The starting design is a nanobody modelled against a bacterial YdhG-like domain-containing protein, which it meets with its three CDR loops and part of its framework.

Target sequence: MGTRDPRFDVYIGKSAEFAQPILAHIREVVHAACPDVEETIKWGFPNFSYSGGILCSMASFKAHCSFGFWLAREVLGDDMSDEAMGQFGRVSSIKELPSKAVLTRYIKKAMKLNEAGVKASRPAAQAGAKRAALVVPPELAKALARQPAVKKQFDAMSPSHRREYCEWIADAKKPETRERRLLKAIEQIAEGKSQNWKYETRSS

Starting nanobody: QLQLVESGGGLVQAGGSMRLSCAASRNIRDYVMGWHRQAPGKQRELVAKIIFFGTDYADSVKGRFTISRDNTKNTVYLQMNSLKVEDTAVYYCAALDQRTNREYWGQGTQVTVSS

Predicted complex (target, then binder):
Amino acid sequence: MGTRDPRFDVYIGKSAEFAQPILAHIREVVHAACPDVEETIKWGFPNFSYSGGILCSMASFKAHCSFGFWLAREVLGDDMSDEAMGQFGRVSSIKELPSKAVLTRYIKKAMKLNEAGVKASRPAAQAGAKRAALVVPPELAKALARQPAVKKQFDAMSPSHRREYCEWIADAKKPETRERRLLKAIEQIAEGKSQNWKYETRSS
Amino acid sequence: QLQLVESGGGLVQAGGSMRLSCAASRNIRDYVMGWHRQAPGKQRELVAKIIFFGTDYADSVKGRFTISRDNTKNTVYLQMNSLKVEDTAVYYCAALDQRTNREYWGQGTQVTVSS
């Protein structure tokens, strides 16, 4: 039998009327799936811990609830569709949560990960996805297309050097600044130079 | 490992407004971000937090304070309006790593509200 913390009862009781049944439901699903779960409060919100680590957490707000796992990527795997906090979105009714059976499977997977000492990590498989397409500003792409020799130099640069130029041009808010950066970029690329801030400044 | 630096504190008259900023040394997207405060001789209290898809506040500041974040700048803000002498404290930016349950704290910034 896990532990129940009276502060969860206080938290649920102070929550908005719509939220109380949602939080109570989550609490019961967690205890049913993880009989040894311990309840704790941290930063004023409910957490569920097991085997030396936090499994999952819940919170309520004015118009919605949230529920999520600490080892989100490992627990949800391919079911994880966004990188925001609260893996199941803004919950305003029990129907918006996965079924009890699905939640039970997730909770049991999180329990196994805690037992094995697995810590949350940035997924190695998704590191490549973050570096997928380089977004070349349209102005730069157009200018490079008109100057084949400069385009050859740009294409020969490392991915990180190409990204530095692209991001520098894209970050300009005013058209005048953007044009100035574009012209400077073309000049430097033609000379085989990277966008090297240290080389162009006296300090660091 | 995560460093937090507060700014924007100082002296303000009662009824006035002030905005605190907290610059983080790396991406804050995966952290629960919050502001705590500590008056001399008092226990530190959580004033505001951003958790999941929501914000929450201590009862003493509801309706007067607003926490927000800009993930592109790795910065958290605390807009404080209708300030009272009782709001005088050192304000700390803090981060809770949901993956490791570790807390990271800034050095604090003094806010003094004069009558």
């Amino acid at each position: 039998m896990g532990t129940r913390d009276p502060r969860f009862d206080v938290y649920i009781g102070k929550s908005a009327e719509f939220a109380q049944p949602i939080l109570a439901h989550i609490r019961e699903v967690v205890h049913a799936a993880c009989p040894d779960v311990e309840e704790t409060i941290k930063w004023g919100f409910p957490n569920f811990s097991y085997s030396g680590g936090i499994l999952c957490s819940m919170a309520s707000f004015k118009a919605h609830c949230s529920f999520g796992f600490w080892l989100a990527r490992e627990v949800l795997g391919d079911d994880m569709s966004d990188e925001a906090m609260g893996q199941f979105g803004r919950v305003s009714s029990i129907k918006e949560l996965p079924s009890k059976a699905v939640l039970t499977r997730y909770i049991k997977k999180a329990m196994k990960l805690n037992e094995a000492g697995v810590k949350a990590s940035r997924p190695a498989a998704q590191a490549g996805a973050k570096r997928a397409a380089l977004v070349v500003p349209p102005e730069l792409a157009k200018a490079l297309a008109r100057q084949p020799a400069v385009k050859k130099q740009f294409d020969a640069m490392s991915p990180s050097h190409r990204r530095e130029y692209c991001e520098w041009i894209a970050d300009a808010k005013k058209p005048e600044t953007r044009e100035r950066r574009l012209l400077k970029a073309i000049e430097q690329i033609a000379e085989g130079k990277s966008q090297n801030w240290k080389y162009e400044t006296r300090s660091s | 490992q995560l460093q937090l630096v507060e700014s924007g504190g100082g002296l303000v008259q009662a009824g006035g407004s002030m905005r605190l900023s907290c610059a983080a040394s790396r991406n804050i997207r995966d952290y629960v971000m919050g502001w705590h405060r500590q008056a001399p001789g008092k226990q530190r209290e959580l004033v505001a937090k951003i958790i999941f898809f929501g914000t929450d506040y201590a009862d003493s500041v509801k309706g007067r304070f607003t926490i927000s974040r800009d993930n592109t700048k790795n910065t958290v803000y605390l807009q404080m309006n209708s300030l009272k002498v009782e709001d005088t404290a050192v304000y700390y930016c803090a981060a809770l790593d949901q993956r490791t349950n570790r807390e990271y704290w800034g050095q604090g910034t003094q806010v003094t509200v004069s009558s």

Residues are numbered sequentially along each chain, not by an antibody scheme. The binder's Val32, His36, Leu46, Ala94, Leu96 and Glu103 surround target Trp43, while Lys49 hydrogen-bonds to that tryptophan's backbone. CDR2 lies against target Phe45, Phe61 and the loop from Ala84 to Arg90, and CDR3 reaches target Lys42 and Trp70. Nothing was measured in the laboratory: the structures are predicted, and each effect is judged from the computed interface.

The first mutant, F52Y, adds a hydroxyl to a CDR2 ring that rests on target Ser57, Ser66, Met85 and Gly86. It is expected to be a weaker binder than the start and is set aside. No reliable pose emerges, but the ring's surroundings in this design may accommodate a hydroxyl poorly.

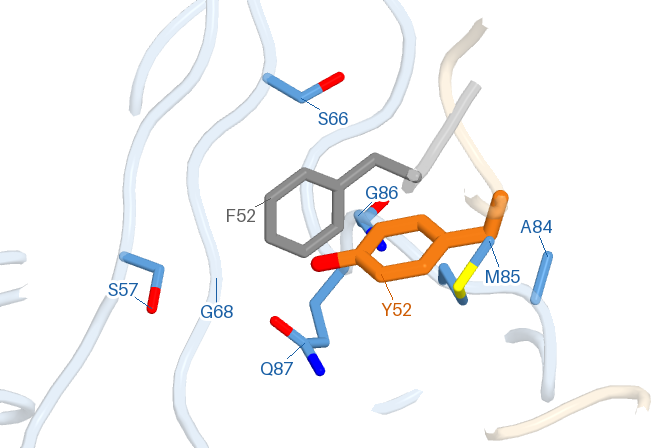
F52Y is overlaid on the earlier pose near target Ser57, Ser66 and Met85, with the old side chain gray, the new one orange and target residues blue. Dashes in these pictures mark polar contacts in a single prediction; a bond that most other predictions lack is treated as absent in the text.

F52D+E103D replaces the same ring with an acid and shortens CDR3 Glu103, which forms a salt bridge with target Lys42 and a hydrogen bond with Trp43. The calculation strongly disfavors the pair and cannot place it with confidence. Burying a charge where the ring sat is a plausible cost, although the two effects are not separated.

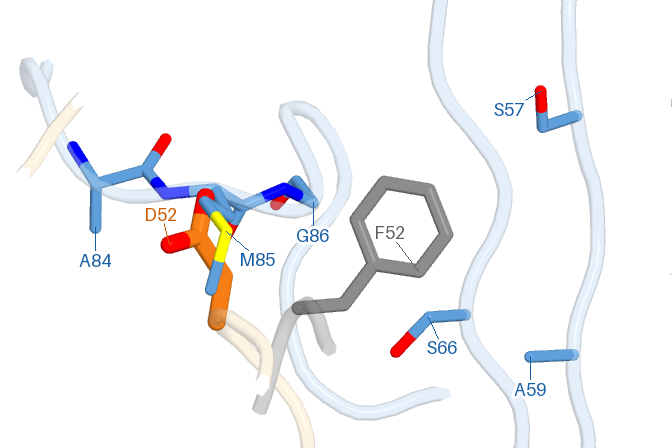
F52D is overlaid on the earlier pose beside target Ser57, Ser66 and Met85.

In Q98L+T100V, both mutations fall in CDR3, where Gln98 leans on target Trp70 and Thr100 has no consistent partner. Together they are expected to enhance affinity greatly, and this becomes the best design so far. Leu98 contacts target Phe45, Ile54 and Trp70, while Val100 still lacks a partner. As the binder shifts, its Asp30 pairs with target Arg73, its Ile51 reaches Trp70 and its Phe52 leaves Gly86. Leucine's fit to a hydrophobic patch is an attractive explanation, though it is not tested alone.

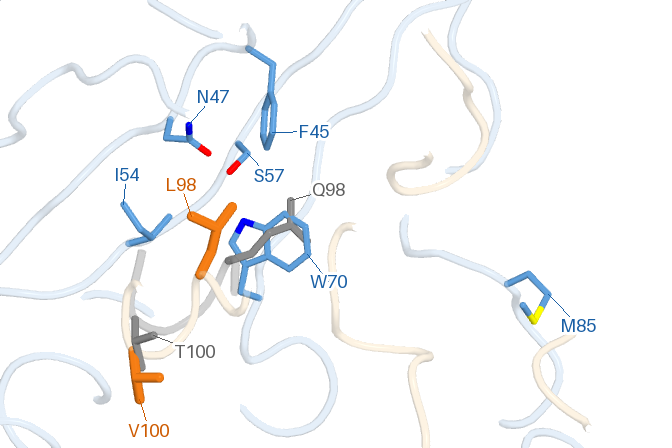
Q98L+T100V is shown with target Phe45, Ile54 and Trp70.

K49L removes the CDR2 lysine that bonds to the backbone of target Trp43 and lies along Trp43 and Phe45. The mutation is expected to hurt. Leucine only grazes Trp43, and the repositioned binder loses a hydrogen bond to target His64 while gaining contact with Glu83, Met85 and Gly86. Lysine probably suits this site because it offers both a nonpolar stem and a hydrogen-bonding tip.

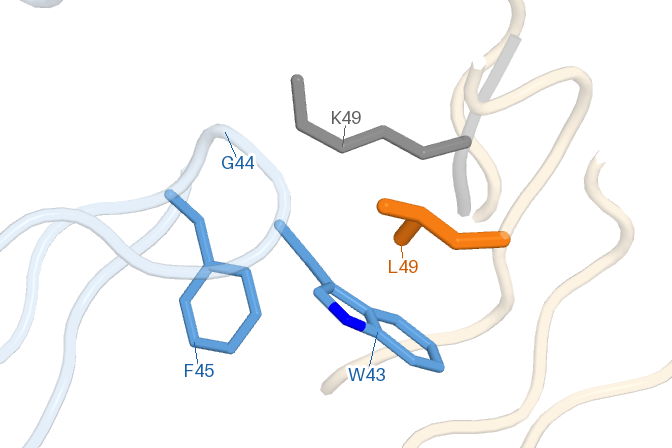
K49L is shown beside target Trp43, Gly44 and Phe45.

N27H+F53N+G54Y spans two loops. In CDR1, Asn27 brushes target Tyr199. In CDR2, Phe53 sits against target Met85, Gly89 and Arg90 and bonds through its backbone to His64, while Gly54 skims Phe61 and His64. This mutant is expected to be a much weaker binder, and its placement is uncertain. Either losing the ring or crowding the glycine position could be responsible.

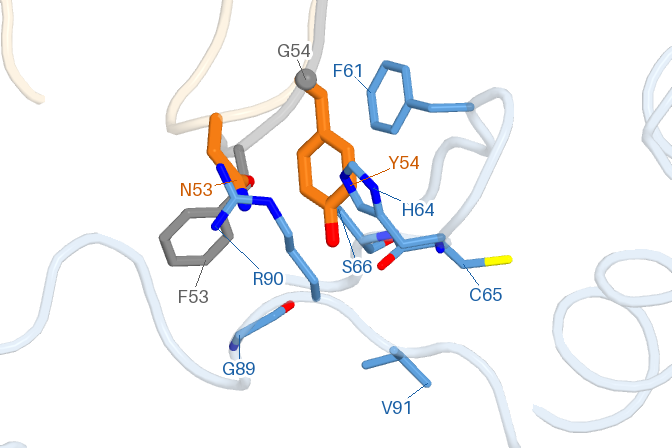
F53N+G54Y is overlaid on the earlier pose near target Phe61, His64 and Arg90.

F53T+G54M gives those same CDR2 positions a small branched side chain and a long flexible one. A large reduction in affinity is expected, again without a dependable pose. Both mutants remove the ring and enlarge the glycine, so neither reveals which change matters more.

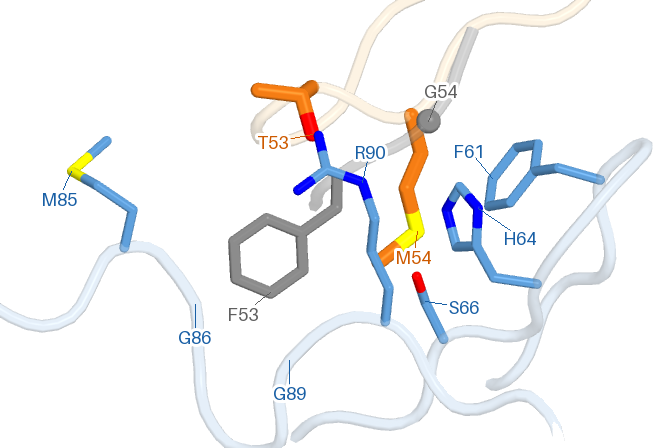
F53T+G54M is overlaid on the earlier pose near target His64, Met85 and Arg90.

D30V removes the CDR1 acid that forms a salt bridge with target Arg73. The calculation favors it, and it joins Q98L+T100V in the best design so far. Val30 makes only glancing contact with target Trp70, Asp82 and Ala84. In the adjusted pose, binder Phe52 gains target Met85, but CDR2 loses its contacts with Trp70 and its hydrogen bond to His64. These contacts do not readily explain the gain.

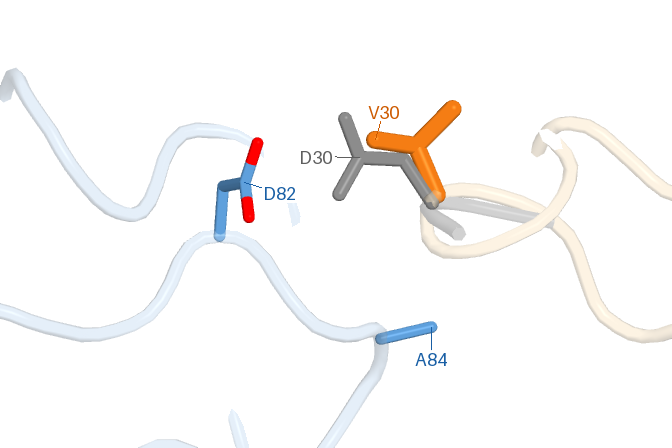
D30V is shown near target Asp82 and Ala84, with the old binder overlaid on the new pose.

A94V+A95L enlarges two alanines at the base of CDR3, the first resting on target Trp43 and the second scarcely reaching it. The pair is expected to hurt considerably. Val94 keeps the contact, but Leu95 has no stable partner. The binder moves, bringing its Glu103 against Trp43 but drawing His36 away, and its Lys49 and Leu96 leave target Phe45. The added bulk may distort the surface that receives the tryptophan.

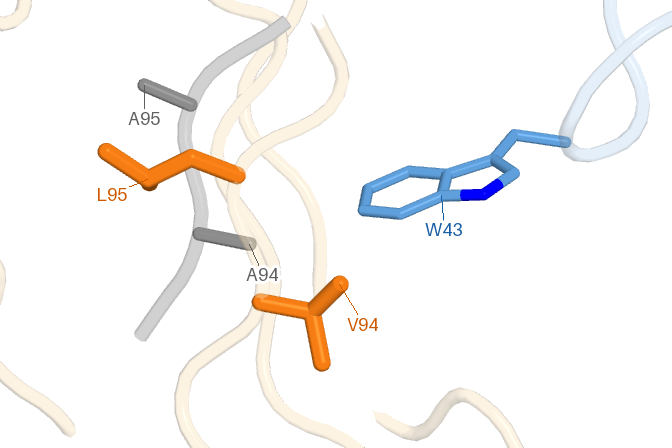
A94V+A95L is shown with target Trp43.

R29Y+V30L alters the lightly engaged Val30 and its CDR1 neighbor Arg29, which forms salt bridges with target Asp82 and Glu83 and a backbone hydrogen bond with Ala84. The mutant is strongly disfavored by the calculation. No trustworthy pose is available, but tyrosine cannot supply the positive charge that probably suits this acidic loop.

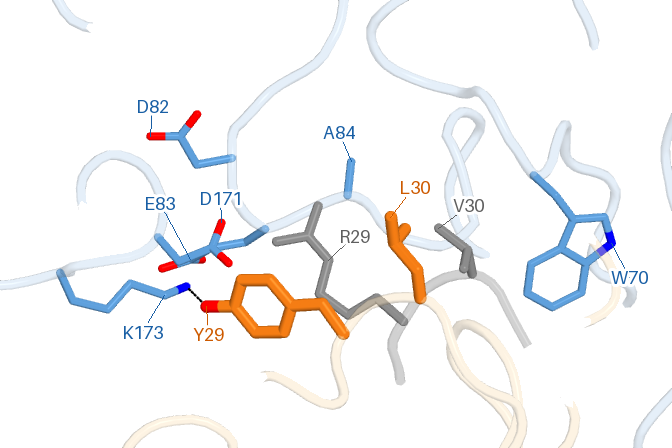
R29Y+V30L is shown with target Asp82, Glu83 and Ala84.

In M33W+L98E, CDR1 Met33, at the edge of target Trp43, is mutated along with Leu98, which covers target Phe45, Ile54 and Trp70. Affinity is expected to fall sharply. Trp33 remains marginal, and Glu98 retains only Trp70. The shifted binder gains a contact through Tyr31 but loses others through His36, Phe52 and Arg99. A carboxylate is likely a poor match for the hydrophobic patch, though the bulky tryptophan may contribute.

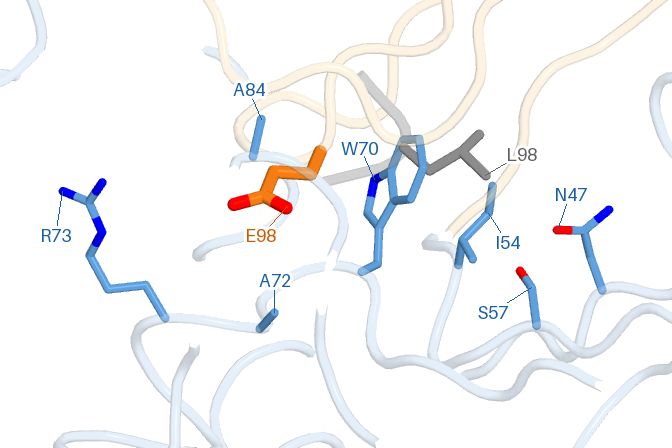
L98E is shown near target Ile54 and Trp70.

G34I puts a branched side chain on a CDR1 glycine that only just meets target Trp43. This single mutation is expected to give a far weaker binder. Its pose is unresolved, but there may be no room for isoleucine beside the tryptophan or within the nanobody's own fold.

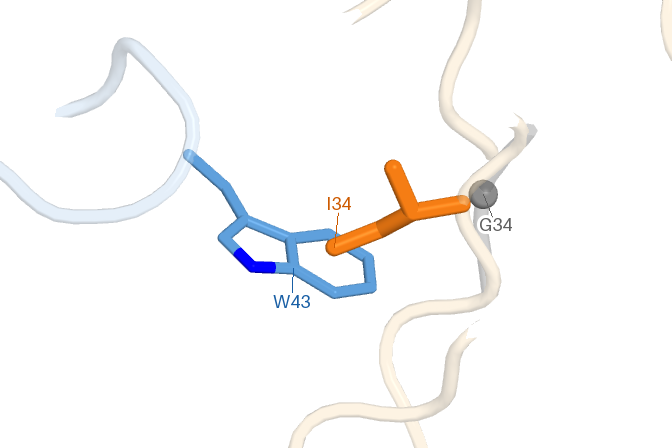
G34I is overlaid on the earlier pose beside target Trp43.

I51M+G54D changes CDR2 at Ile51, which nestles against target Phe45, Phe61 and Met85, and at Gly54, close to target Phe61 and His64. The calculation heavily disfavors it and finds no convincing arrangement. Methionine may fit less snugly than isoleucine, or aspartate may strain a turn that relies on glycine.

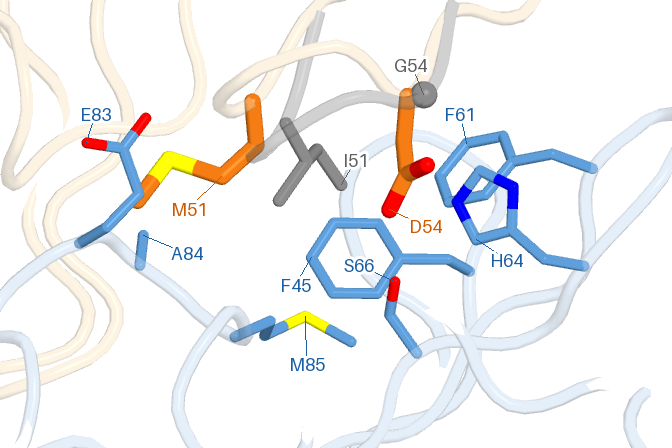
I51M+G54D is overlaid on the earlier pose near target Phe45, Phe61 and His64.

I51F+F53D enlarges that isoleucine and substitutes an acid for Phe53, which now lies against target Arg90. These mutations are expected to reduce affinity substantially, and the complex cannot be modelled reliably. Aspartate could in principle pair with the arginine, but lost ring contact or crowding at binder position 51 may outweigh any attraction.

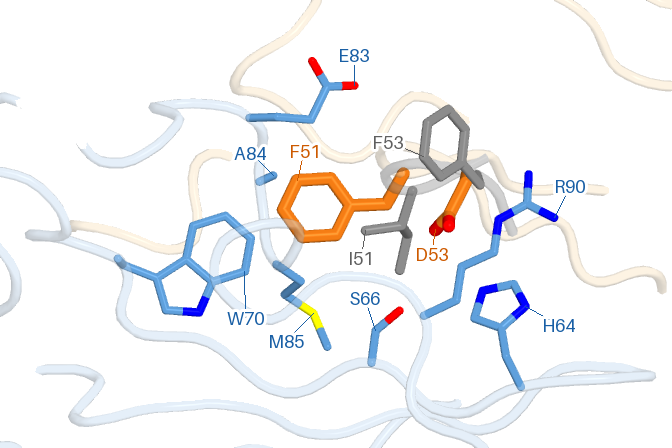
I51F+F53D is overlaid on the earlier pose near target Met85 and Arg90.

R29N+V32D neutralizes the arginine facing target Asp82 and Glu83 and puts an acid in place of CDR1 Val32, which touches target Trp43, Phe45 and Trp70. A much weaker binder is expected. With no secure pose to inspect, lost salt bridges and a charge buried among aromatic rings are both reasonable explanations.

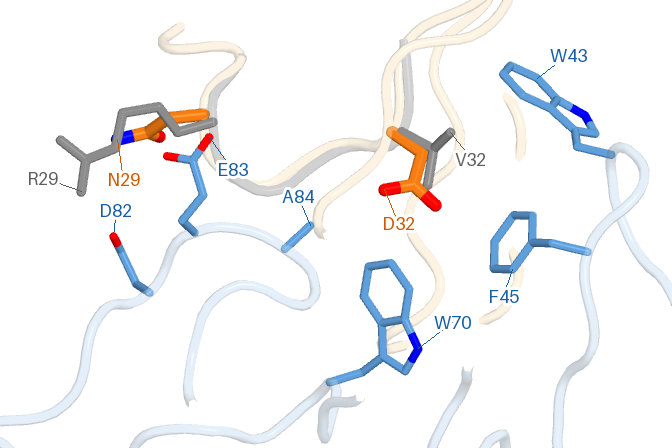
R29N+V32D is overlaid on the earlier pose with target Trp43, Phe45, Asp82 and Glu83.

V30N+F52Y+E103D involves all three loops. Val30 lightly touches target Trp70, Asp82 and Ala84; Phe52 rests on target Glu83, Met85, Gly86 and Gly89; and Glu103 hydrogen-bonds to target Trp43. The combination is expected to help and becomes the best design so far. In a shifted pose, Tyr52 contacts target Glu83, Gly86, Gly89 and Arg90 and hydrogen-bonds to Glu139. Asn30 stays peripheral, and Asp103 only grazes Trp43. F52Y alone is disfavored in the starting design, so its hydroxyl may be useful only once the ring sits within reach of a partner, although no single mutation can be credited here.

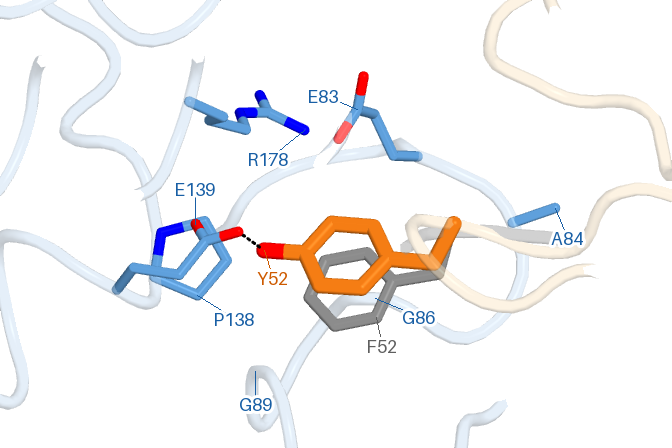
F52Y is shown near target Glu83, Gly89 and Glu139, with the old binder overlaid on the new pose.

V32E+L98R introduces charges at two binder positions that share target Phe45 and Trp70, with Val32 also touching Trp43 and Leu98 touching Ile54. The mutant is expected to bind far more weakly and yields no credible pose. As with the earlier charged substitutions at these positions, the nonpolar surface probably cannot compensate for stripping water from a charge.

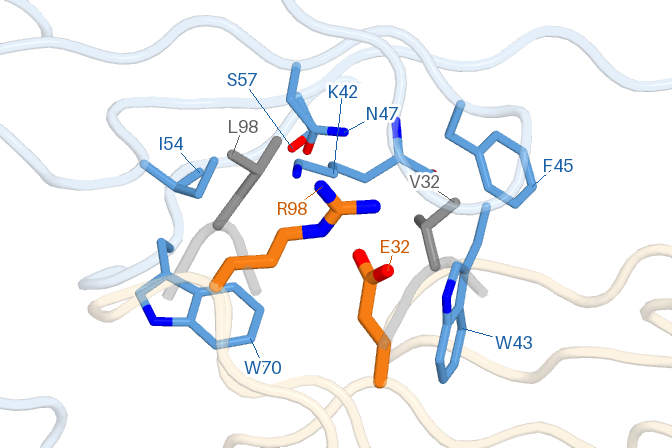
V32E+L98R is shown with target Trp43, Phe45, Ile54 and Trp70.

The best design overall carries D30N+F52Y+Q98L+T100V+E103D relative to the start. It is expected to be a much stronger binder, and its interface is predicted with confidence.

Final nanobody: QLQLVESGGGLVQAGGSMRLSCAASRNIRNYVMGWHRQAPGKQRELVAKIIYFGTDYADSVKGRFTISRDNTKNTVYLQMNSLKVEDTAVYYCAALDLRVNRDYWGQGTQVTVSS

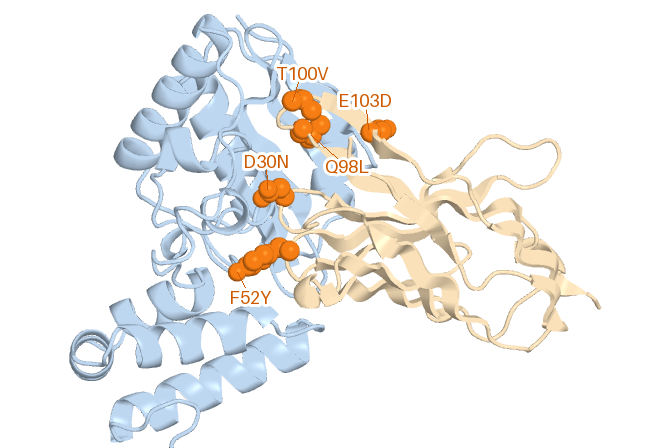
The final complex is shown with the target pale blue, the binder pale orange and the side chains that differ from the start as orange spheres.

The predictions favor a binder that covers the target's Trp43, Phe45, Ile54 and Trp70 with moderately sized nonpolar side chains: Val32, Ile51, Leu96 and Leu98. Binder His36, Leu46 and Ala94 complete the seat for Trp43, with Lys49 bonding to its backbone and a glycine preferred at position 34. Around this core, the favored design sets Arg29 against the target's acidic Asp82 and Glu83 and keeps aromatic rings at binder positions 52 and 53 beside target Arg90, with Tyr52 reaching Glu139. The framework adds polar links, from Asp70 to target Lys173 and from Asn71 to target Glu83, and a neutral residue appears to suit binder position 30.

The calculations argue against replacing the binder's Lys49 with leucine or filling position 34 with a bulky side chain. Less directly, since the evidence comes from combined mutations, they also discourage charge at binder positions 32 and 98, extra bulk at 54, 94 and 95, and the loss of Arg29 or either CDR2 ring.